# Minibinder changes against Shewanella SprT

A histidine at the start of an HExxH motif, the signature of many zinc proteases, marks this site on protein SprT from Shewanella. The binder is a 76-residue minibinder.

Target sequence, possibly a single domain: MPTHLTAQQIQQVHSKLEADYQKADAYFNQQFPRPELALTLRGKSAGTAHLQLNKIRLNPVLLKENFDAFIEHVIPHEVSHLLAYQLYGKVRPHGREWQSIMLKVFGQQPSTTHQLDIRSVQGKMFNYQCGCGVVPLTIRRHNKVVRGETKYRCRRCSETLAISDN

Starting binder: QEELAANPQGIYFYYSPPSSAAVWSVNGEDERRNFRRLARGLPPEDREELSEAELLRAYRRFGFPREDFLRALEAR

A model of the two together, with the target as the first chain:
């Protein structure tokens, strides 16, 4: 589906991207090339940084639903990957170089994953149970259980999950 | 596949649920699939983010090729 972001929201995303680059330019005393920005990512990931293309792809559904978090955290997360590559070449994606940029340039805790609300992009979930409580499985995993192709085991308590009656 | 062809190498900002009740597939199929996806720069399917120690434990538990494990670790 096309994004339902307003023109103003799209401009705010571009303005934040430029502002973050201006912070990096000042911090490193050089001018970094500005990336292409596309709103083409789908699924549960918030964004992706394509190092060799100097390109950021953001998830427009999650962006619309979590706009402030994207402005504050997701955009500098992706920018930091591009900066790390431009400054240091091929390094671990979430290693010390990326973490330093996140903290020192953008003042952000360097979390490698996000916990945004993904309900609109998440498929149907099926509740299973172990001694730790309710553990939801995706339809893909649920179908494997139903077909007898595998079972799933809780990492914390080691019990094999059983489908939970509501 | 399509995502890889159009954008050959991306670093993805993955989802991790707040209560990370991680699971293992008993036959190791999910973990093997996700190790290969990570090694190709693709987001994992149906899993929570795992620490380096947990990736090592999964590698040892399921006997994946060392090259796939090393590529997955490098892609983190």
């Amino acid at each position: 589906m096309p994004t339902h972001l307003t023109a103003q929201q799209i401009q705010q995303v571009h303005s934040k991207l430029e502002a973050d680059y201006q912070k990096a330019d000042a911090y490193f005393n050089q001018q970094f090339p500005r990336p292409e920005l596309a709103l083409t990512l789908r699924g549960k990931s918030a964004g992706t940084a394509h190092l060799q293309l100097n390109k950021i792809r953001l998830n427009p559904v999650l962006l619309k639903e979590n706009f402030d978090a994207f402005i504050e955290h997701v955009i500098p997360h992706e920018v930091s990957h591009l900066l790390a590559y431009q400054l240091y070449g091929k390094v671990r994606p979430h290693g010390r170089e990326w973490q330093s940029i996140m903290l020192k340039v953008f003042g952000q805790q360097p979390s490698t994953t996000h916990q945004l609300d993904i309900r609109s992009v998440q498929g149907k979930m099926f509740n299973y149970q172990c001694g730790c409580g309710v553990v939801p499985l995706t339809i893909r995993r649920h179908n494997k259980v139903v077909r007898g192709e595998t079972k799933y085991r809780c990492r914390r308590c080691s019990e094999t999950l059983a489908i939970s009656d509501n | 596949q399509e995502e890889l062809a159009a954008n050959p190498q991306g670093i993805y900002f993955y989802y991790s649920p707040p209560s990370s009740a991680a699971v293992w597939s008993v036959n190791g199929e999910d973990e093997r699939r996700n190790f290969r996806r990570l090694a190709r720069g693709l987001p994992p399917e149906d899993r929570e983010e795992l620490s380096e120690a947990e990736l090592l434990r999964a590698y040892r538990r399921f006997g994946f090729p060392r090259e796939d494990f090393l590529r997955a670790l490098e892609a983190r």

All structures and binding outcomes here are computed, and none is confirmed by experiment. Each variant is built on and compared with the template, the best design up to that point.

## R47D

R47D probably improves binding greatly. The binder's loop arginine only grazes target R141, whereas the aspartate rests against target K44. Binder D46 trades its R141 contacts for a backbone hydrogen bond to K44, binder E48 gains a salt bridge to K44, and binder F13 leaves target H73. A negative charge plausibly suits this basic patch better than a positive one. R47D joins the template.

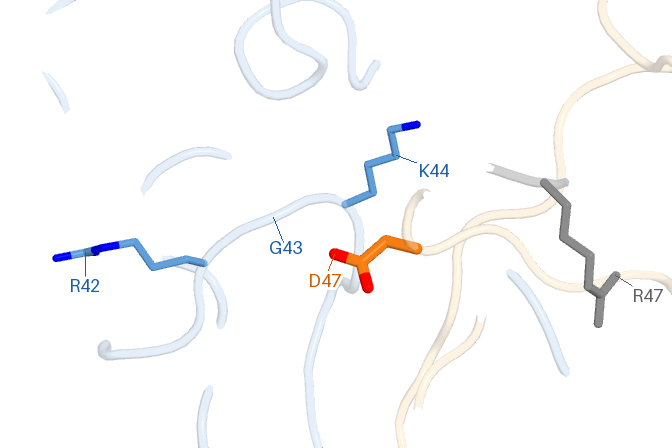
R47D near target R42, G43 and K44, with the old binder laid onto the new pose (old side chain gray, new orange, target residues blue). Dashes in these pictures mark polar contacts in a single prediction; the text goes by what most predictions agree on, which may be fewer bonds.

## A22L/L50F

The A22L/L50F variant is predicted to engage the target far less strongly than the template. Binder A22 pairs backbones with target R155 and lies against it, while binder L50 brushes the same arginine. The variant has no reliable pose. Crowding around R155 is possible, but neither change is tested alone.

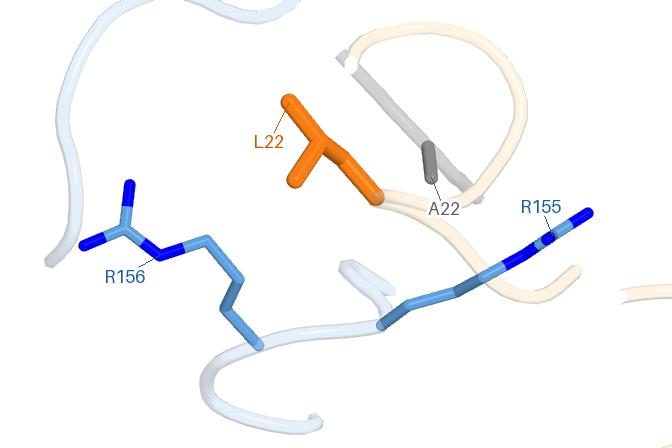
A22L near target R155 and R156, with the variant laid onto the earlier pose.

## P44E

P44E against the template: predicted to be much weaker. Binder P44 has no lasting target contact, and the variant cannot be placed with confidence, so contacts offer no explanation. Proline's rigidity may shape the acidic loop that follows it.

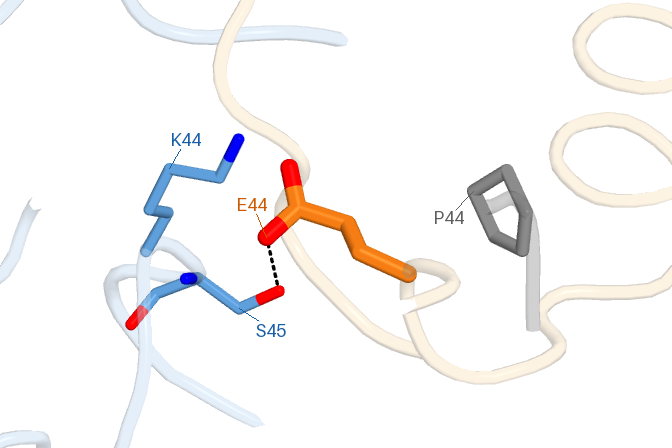
P44E near target K44 and S45.

## N27Q/D47Y

Against the template, N27Q/D47Y likely loses heavily on binding. Binder N27 lightly touches target E149 and T150, and binder D47 lies against target K44. No dependable pose emerges. Replacing the acid with a bulky ring could be costly, though the glutamine may also contribute.

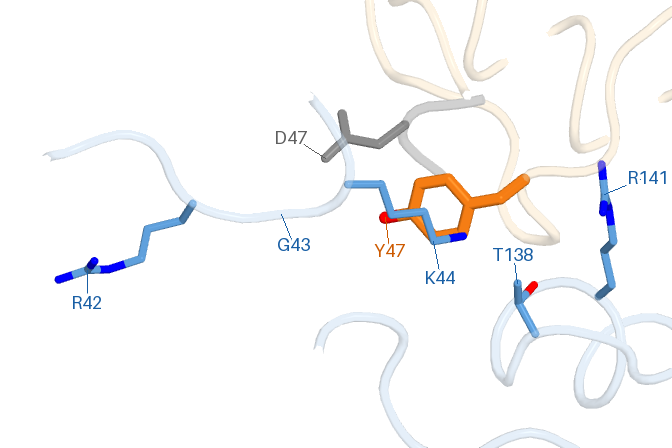
D47Y near target K44, T138 and R141, with the variant laid onto the earlier pose.

## E48R/L73N

The model's verdict on E48R/L73N is sharply impaired binding. Binder E48 forms salt bridges with target K44 and R141, while binder L73, in the third helix, just reaches target R92. The variant's placement is uncertain. Charge reversal probably brings repulsion, but losing a helix leucine could also unsettle the fold.

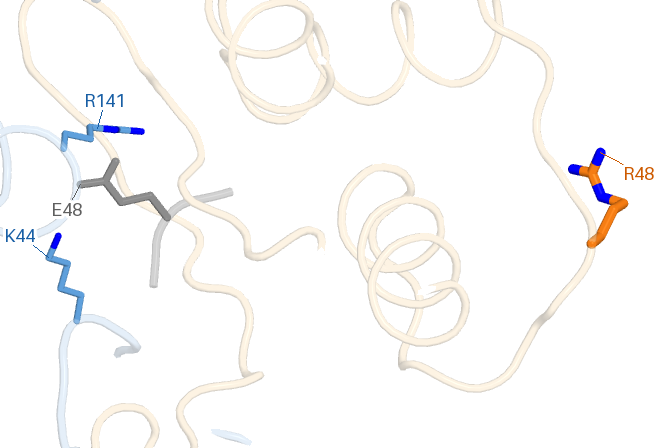
E48R near target K44 and R141, with the variant laid onto the earlier pose.

## Q9E/A75R

Adding Q9E/A75R should make binding tighter, according to the prediction. Binder position 9 grazes target H50 both before and after. Binder A75 skims target P93, R75 holds no stable contact, and binder Y12 leaves target L41. These contacts do not explain the gain, and neither change can be credited alone. Both join the template.

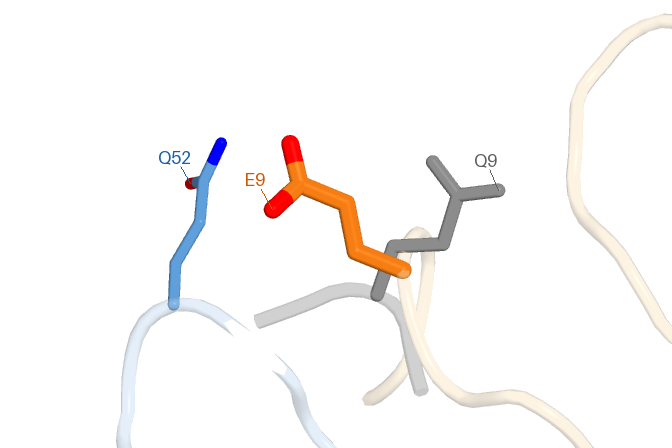
Q9E near target Q52.

## Y15G

Y15G probably impairs binding severely. The binder's loop tyrosine lies against target K44, H114, Q115 and I118, and with glycine there is no trustworthy pose. The ring likely fills space between these target loops, which glycine leaves empty while loosening the backbone.

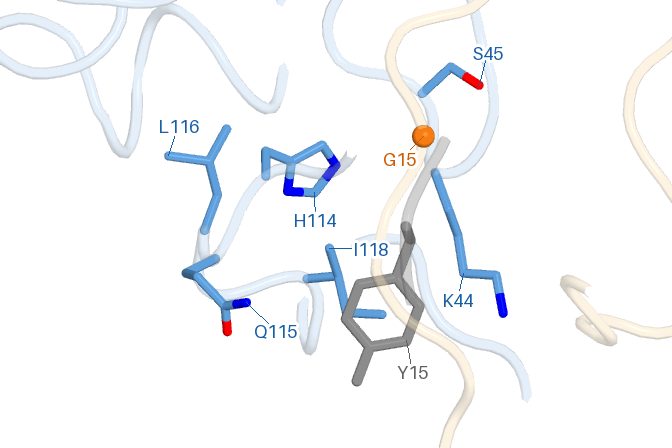
Y15G near target K44, H114, Q115 and I118.

## S25D

In the model, the S25D variant engages the target far less strongly than the template. Binder S25, on the second strand, sits against target Y152, and the aspartate touches T150 as well. Binder V23 shifts from target L137 and Y152 to L161, and binder W24 gains contact with target R153. Binder A22 stops packing against target R155, and binder R76 nears the like-charged target R92. The larger, charged side chain seems to disturb the strand's fit.

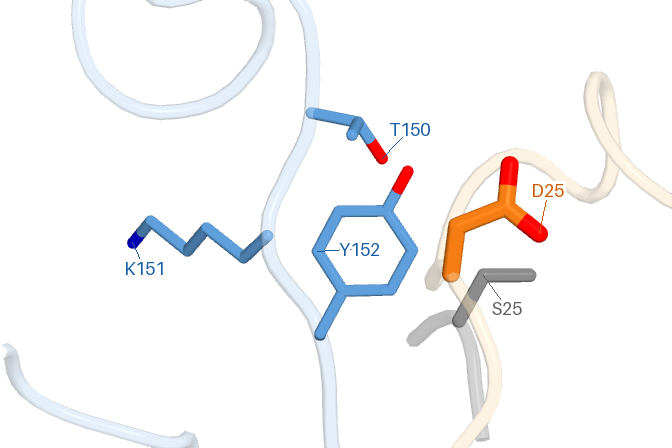
S25D near target T150, K151 and Y152.

## S25D/F64Y

S25D/F64Y against the template: much weaker by prediction. Binder D25 again adds target T150 to the serine's Y152 contact, and here forms a salt bridge with target K144. Binder position 64 makes no sustained contact with either ring. Despite new packing by binder Y14 and V23, binder V26 loses its hydrogen bond to target T150 and its Y152 contact, and binder Y15 leaves target K44. The salt bridge apparently cannot offset the disturbance.

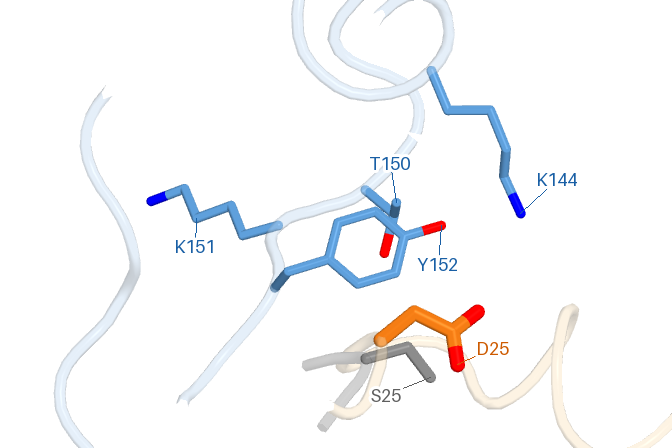
S25D near target K144, T150 and Y152.

## Y15G/E49P

Y15G/E49P likely loses to the template on binding by a wide margin. Binder G15 offers only a backbone hydrogen bond to target H114 in place of the ring's packing, and P49 gives up E49's contact with target T113. Binder S16 loses target T113 and Q115, and binder E45 loses target K144, although binder D30 gains a salt bridge to target R140. Y15G is already costly alone, so the proline's share is unclear.

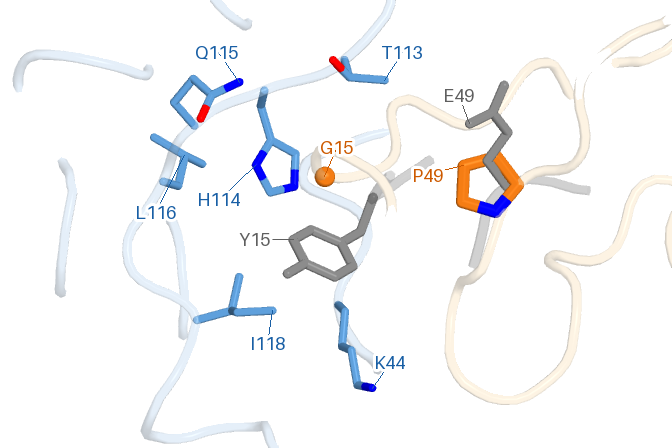
Y15G and E49P near target K44, T113, H114 and I118.

## A21P

The computed result for A21P is greatly impaired binding. Binder A21 brushes target V135, and the proline brushes R155 instead. Farther away, binder E45 loses its salt bridge to target K144, and binder D47 its hydrogen bonds to target S45. Proline may restrict the approach to the second strand and shift the binder.

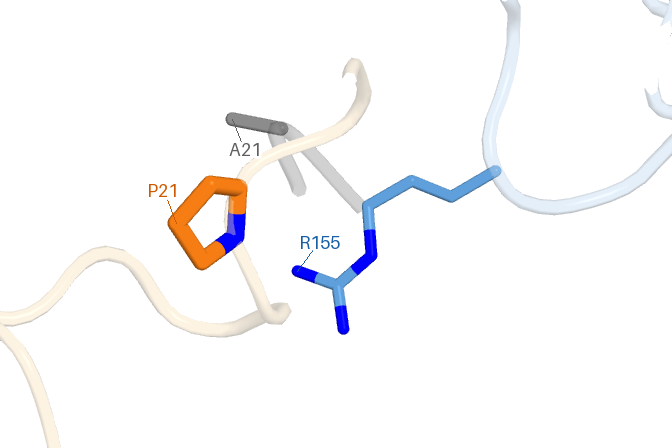
A21P near target R155, with the old binder laid onto the new pose.

## R40N/E45D

R40N/E45D is expected to make binding weaker. Binder position 40, in the first helix, stays clear of the target. Binder E45 has a salt bridge to target K144, whereas D45 only grazes R140. Binder E48 and E49 also lose target K44 and T113 respectively, while binder Y12, D30 and D46 gain contacts. Aspartate may be too short to reach K144, though R40N could share the cost.

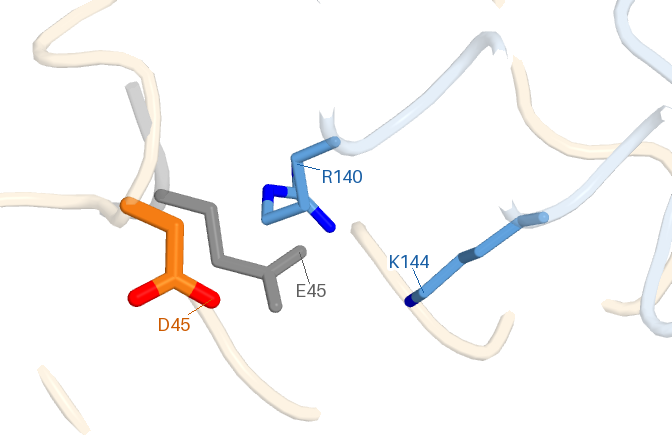
E45D near target R140 and K144.

## P44E

P44E, now on the template carrying Q9E/A75R, probably impairs binding greatly. As before, the binder's proline holds no steady contact and the variant has no convincing pose. The repeat supports a role in loop shape.

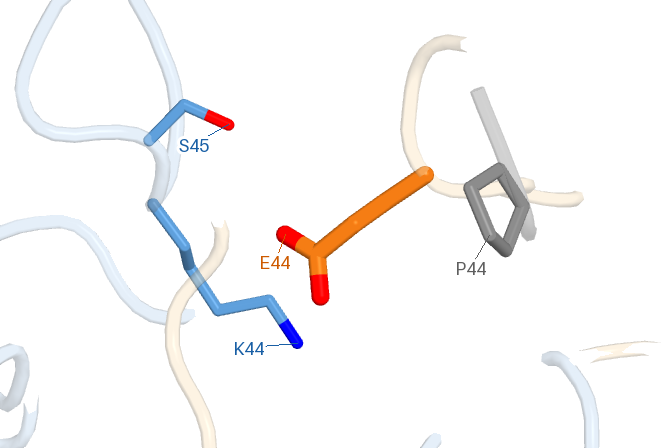
P44E beside target K44 and S45.

## V23R/E45W

The V23R/E45W variant is modelled to engage the target far less strongly than the template. Binder V23 nestles against target L137, R141 and Y152, with a backbone hydrogen bond to R155, and binder E45 pairs with target K144. The variant finds no reliable placement. Either an arginine in this partly hydrophobic, arginine-flanked spot or the loss of the acid could be responsible.

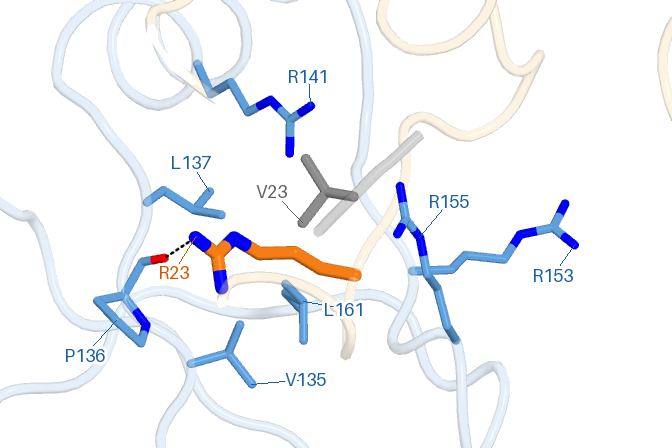
V23R near target L137, R141, R153 and R155.

## Y15L/D47E

Y15L/D47E against the template: a far weaker prediction. Binder L15 keeps target K44 and I118 but exchanges H114 and Q115 for A46, L62 and L116. Binder E47 still touches target K44 but lacks D47's hydrogen bonds to K44 and S45. Binder S16 and E45 lose contacts, while binder N27 and E48 gain some. Shape and length seem to matter even when chemistry is similar, though the two effects cannot be separated.

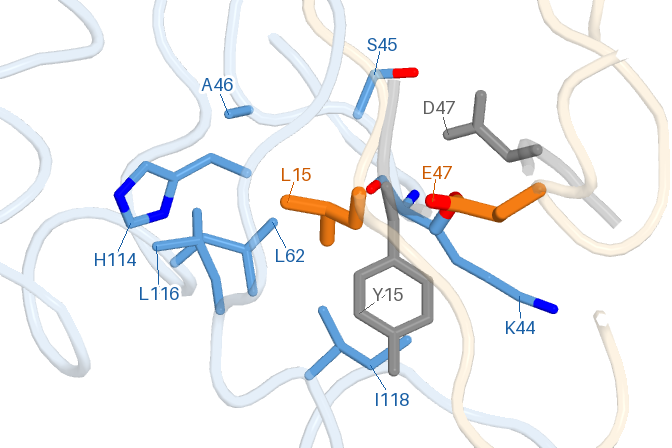
Y15L and D47E near target K44, S45, L62, H114 and I118.

## F13E/D46H

Against the template, F13E/D46H likely loses badly on binding. Binder F13, on the first strand, pairs backbones with target A46 and G47 and sets its ring against V74, the motif's H77 and T112 to H114. Binder D46 hydrogen bonds to target K44 and T138 and forms a salt bridge with R140. No credible pose remains. Burying a charge near target E78 and removing the salt bridge could each hurt.

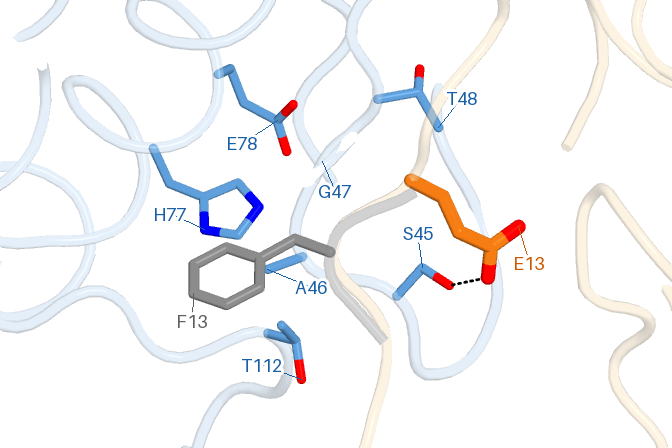
F13E near target A46, G47, H77, E78 and T112.

## The resulting design

The best design carries Q9E/R47D/A75R. It has a confidently modelled interface and is predicted to bind far better than the start.

Final binder: QEELAANPEGIYFYYSPPSSAAVWSVNGEDERRNFRRLARGLPPEDDEELSEAELLRAYRRFGFPREDFLRALERR

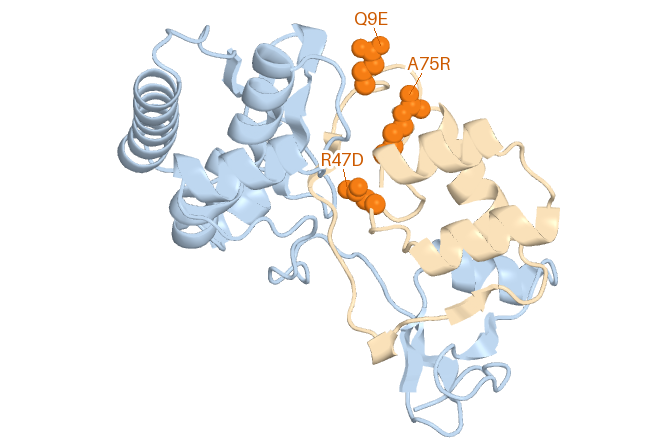
The final complex, with the target pale blue, the binder pale orange and the changed side chains as orange spheres.

## What the target wants

The predictions favor two binder strands paired with the target's backbone. Around the first, hydrophobic I11 meets target L51, H81 and P93, aromatic F13 sits against target H77, and the Y15 ring spans target K44, H114 and I118. Along the second, binder A22 to V26 follow target T150 to R155, with compact, uncharged side chains at 22, 23 and 25.

They also favor acids facing target K44, R140, R141 and K144, supplied by binder D30, E45, D46, D47 and E48. The clearest gain comes from aspartate in place of arginine at binder position 47. Acids do not help everywhere: the models disfavor glutamate in place of binder P44 and aspartate at binder position 25, as well as glycine at 15 and proline at 21. Paired changes suggest, less firmly, avoiding extra bulk at binder positions 22 and 23, charge at 13, and any change to the charge or length of the loop acids.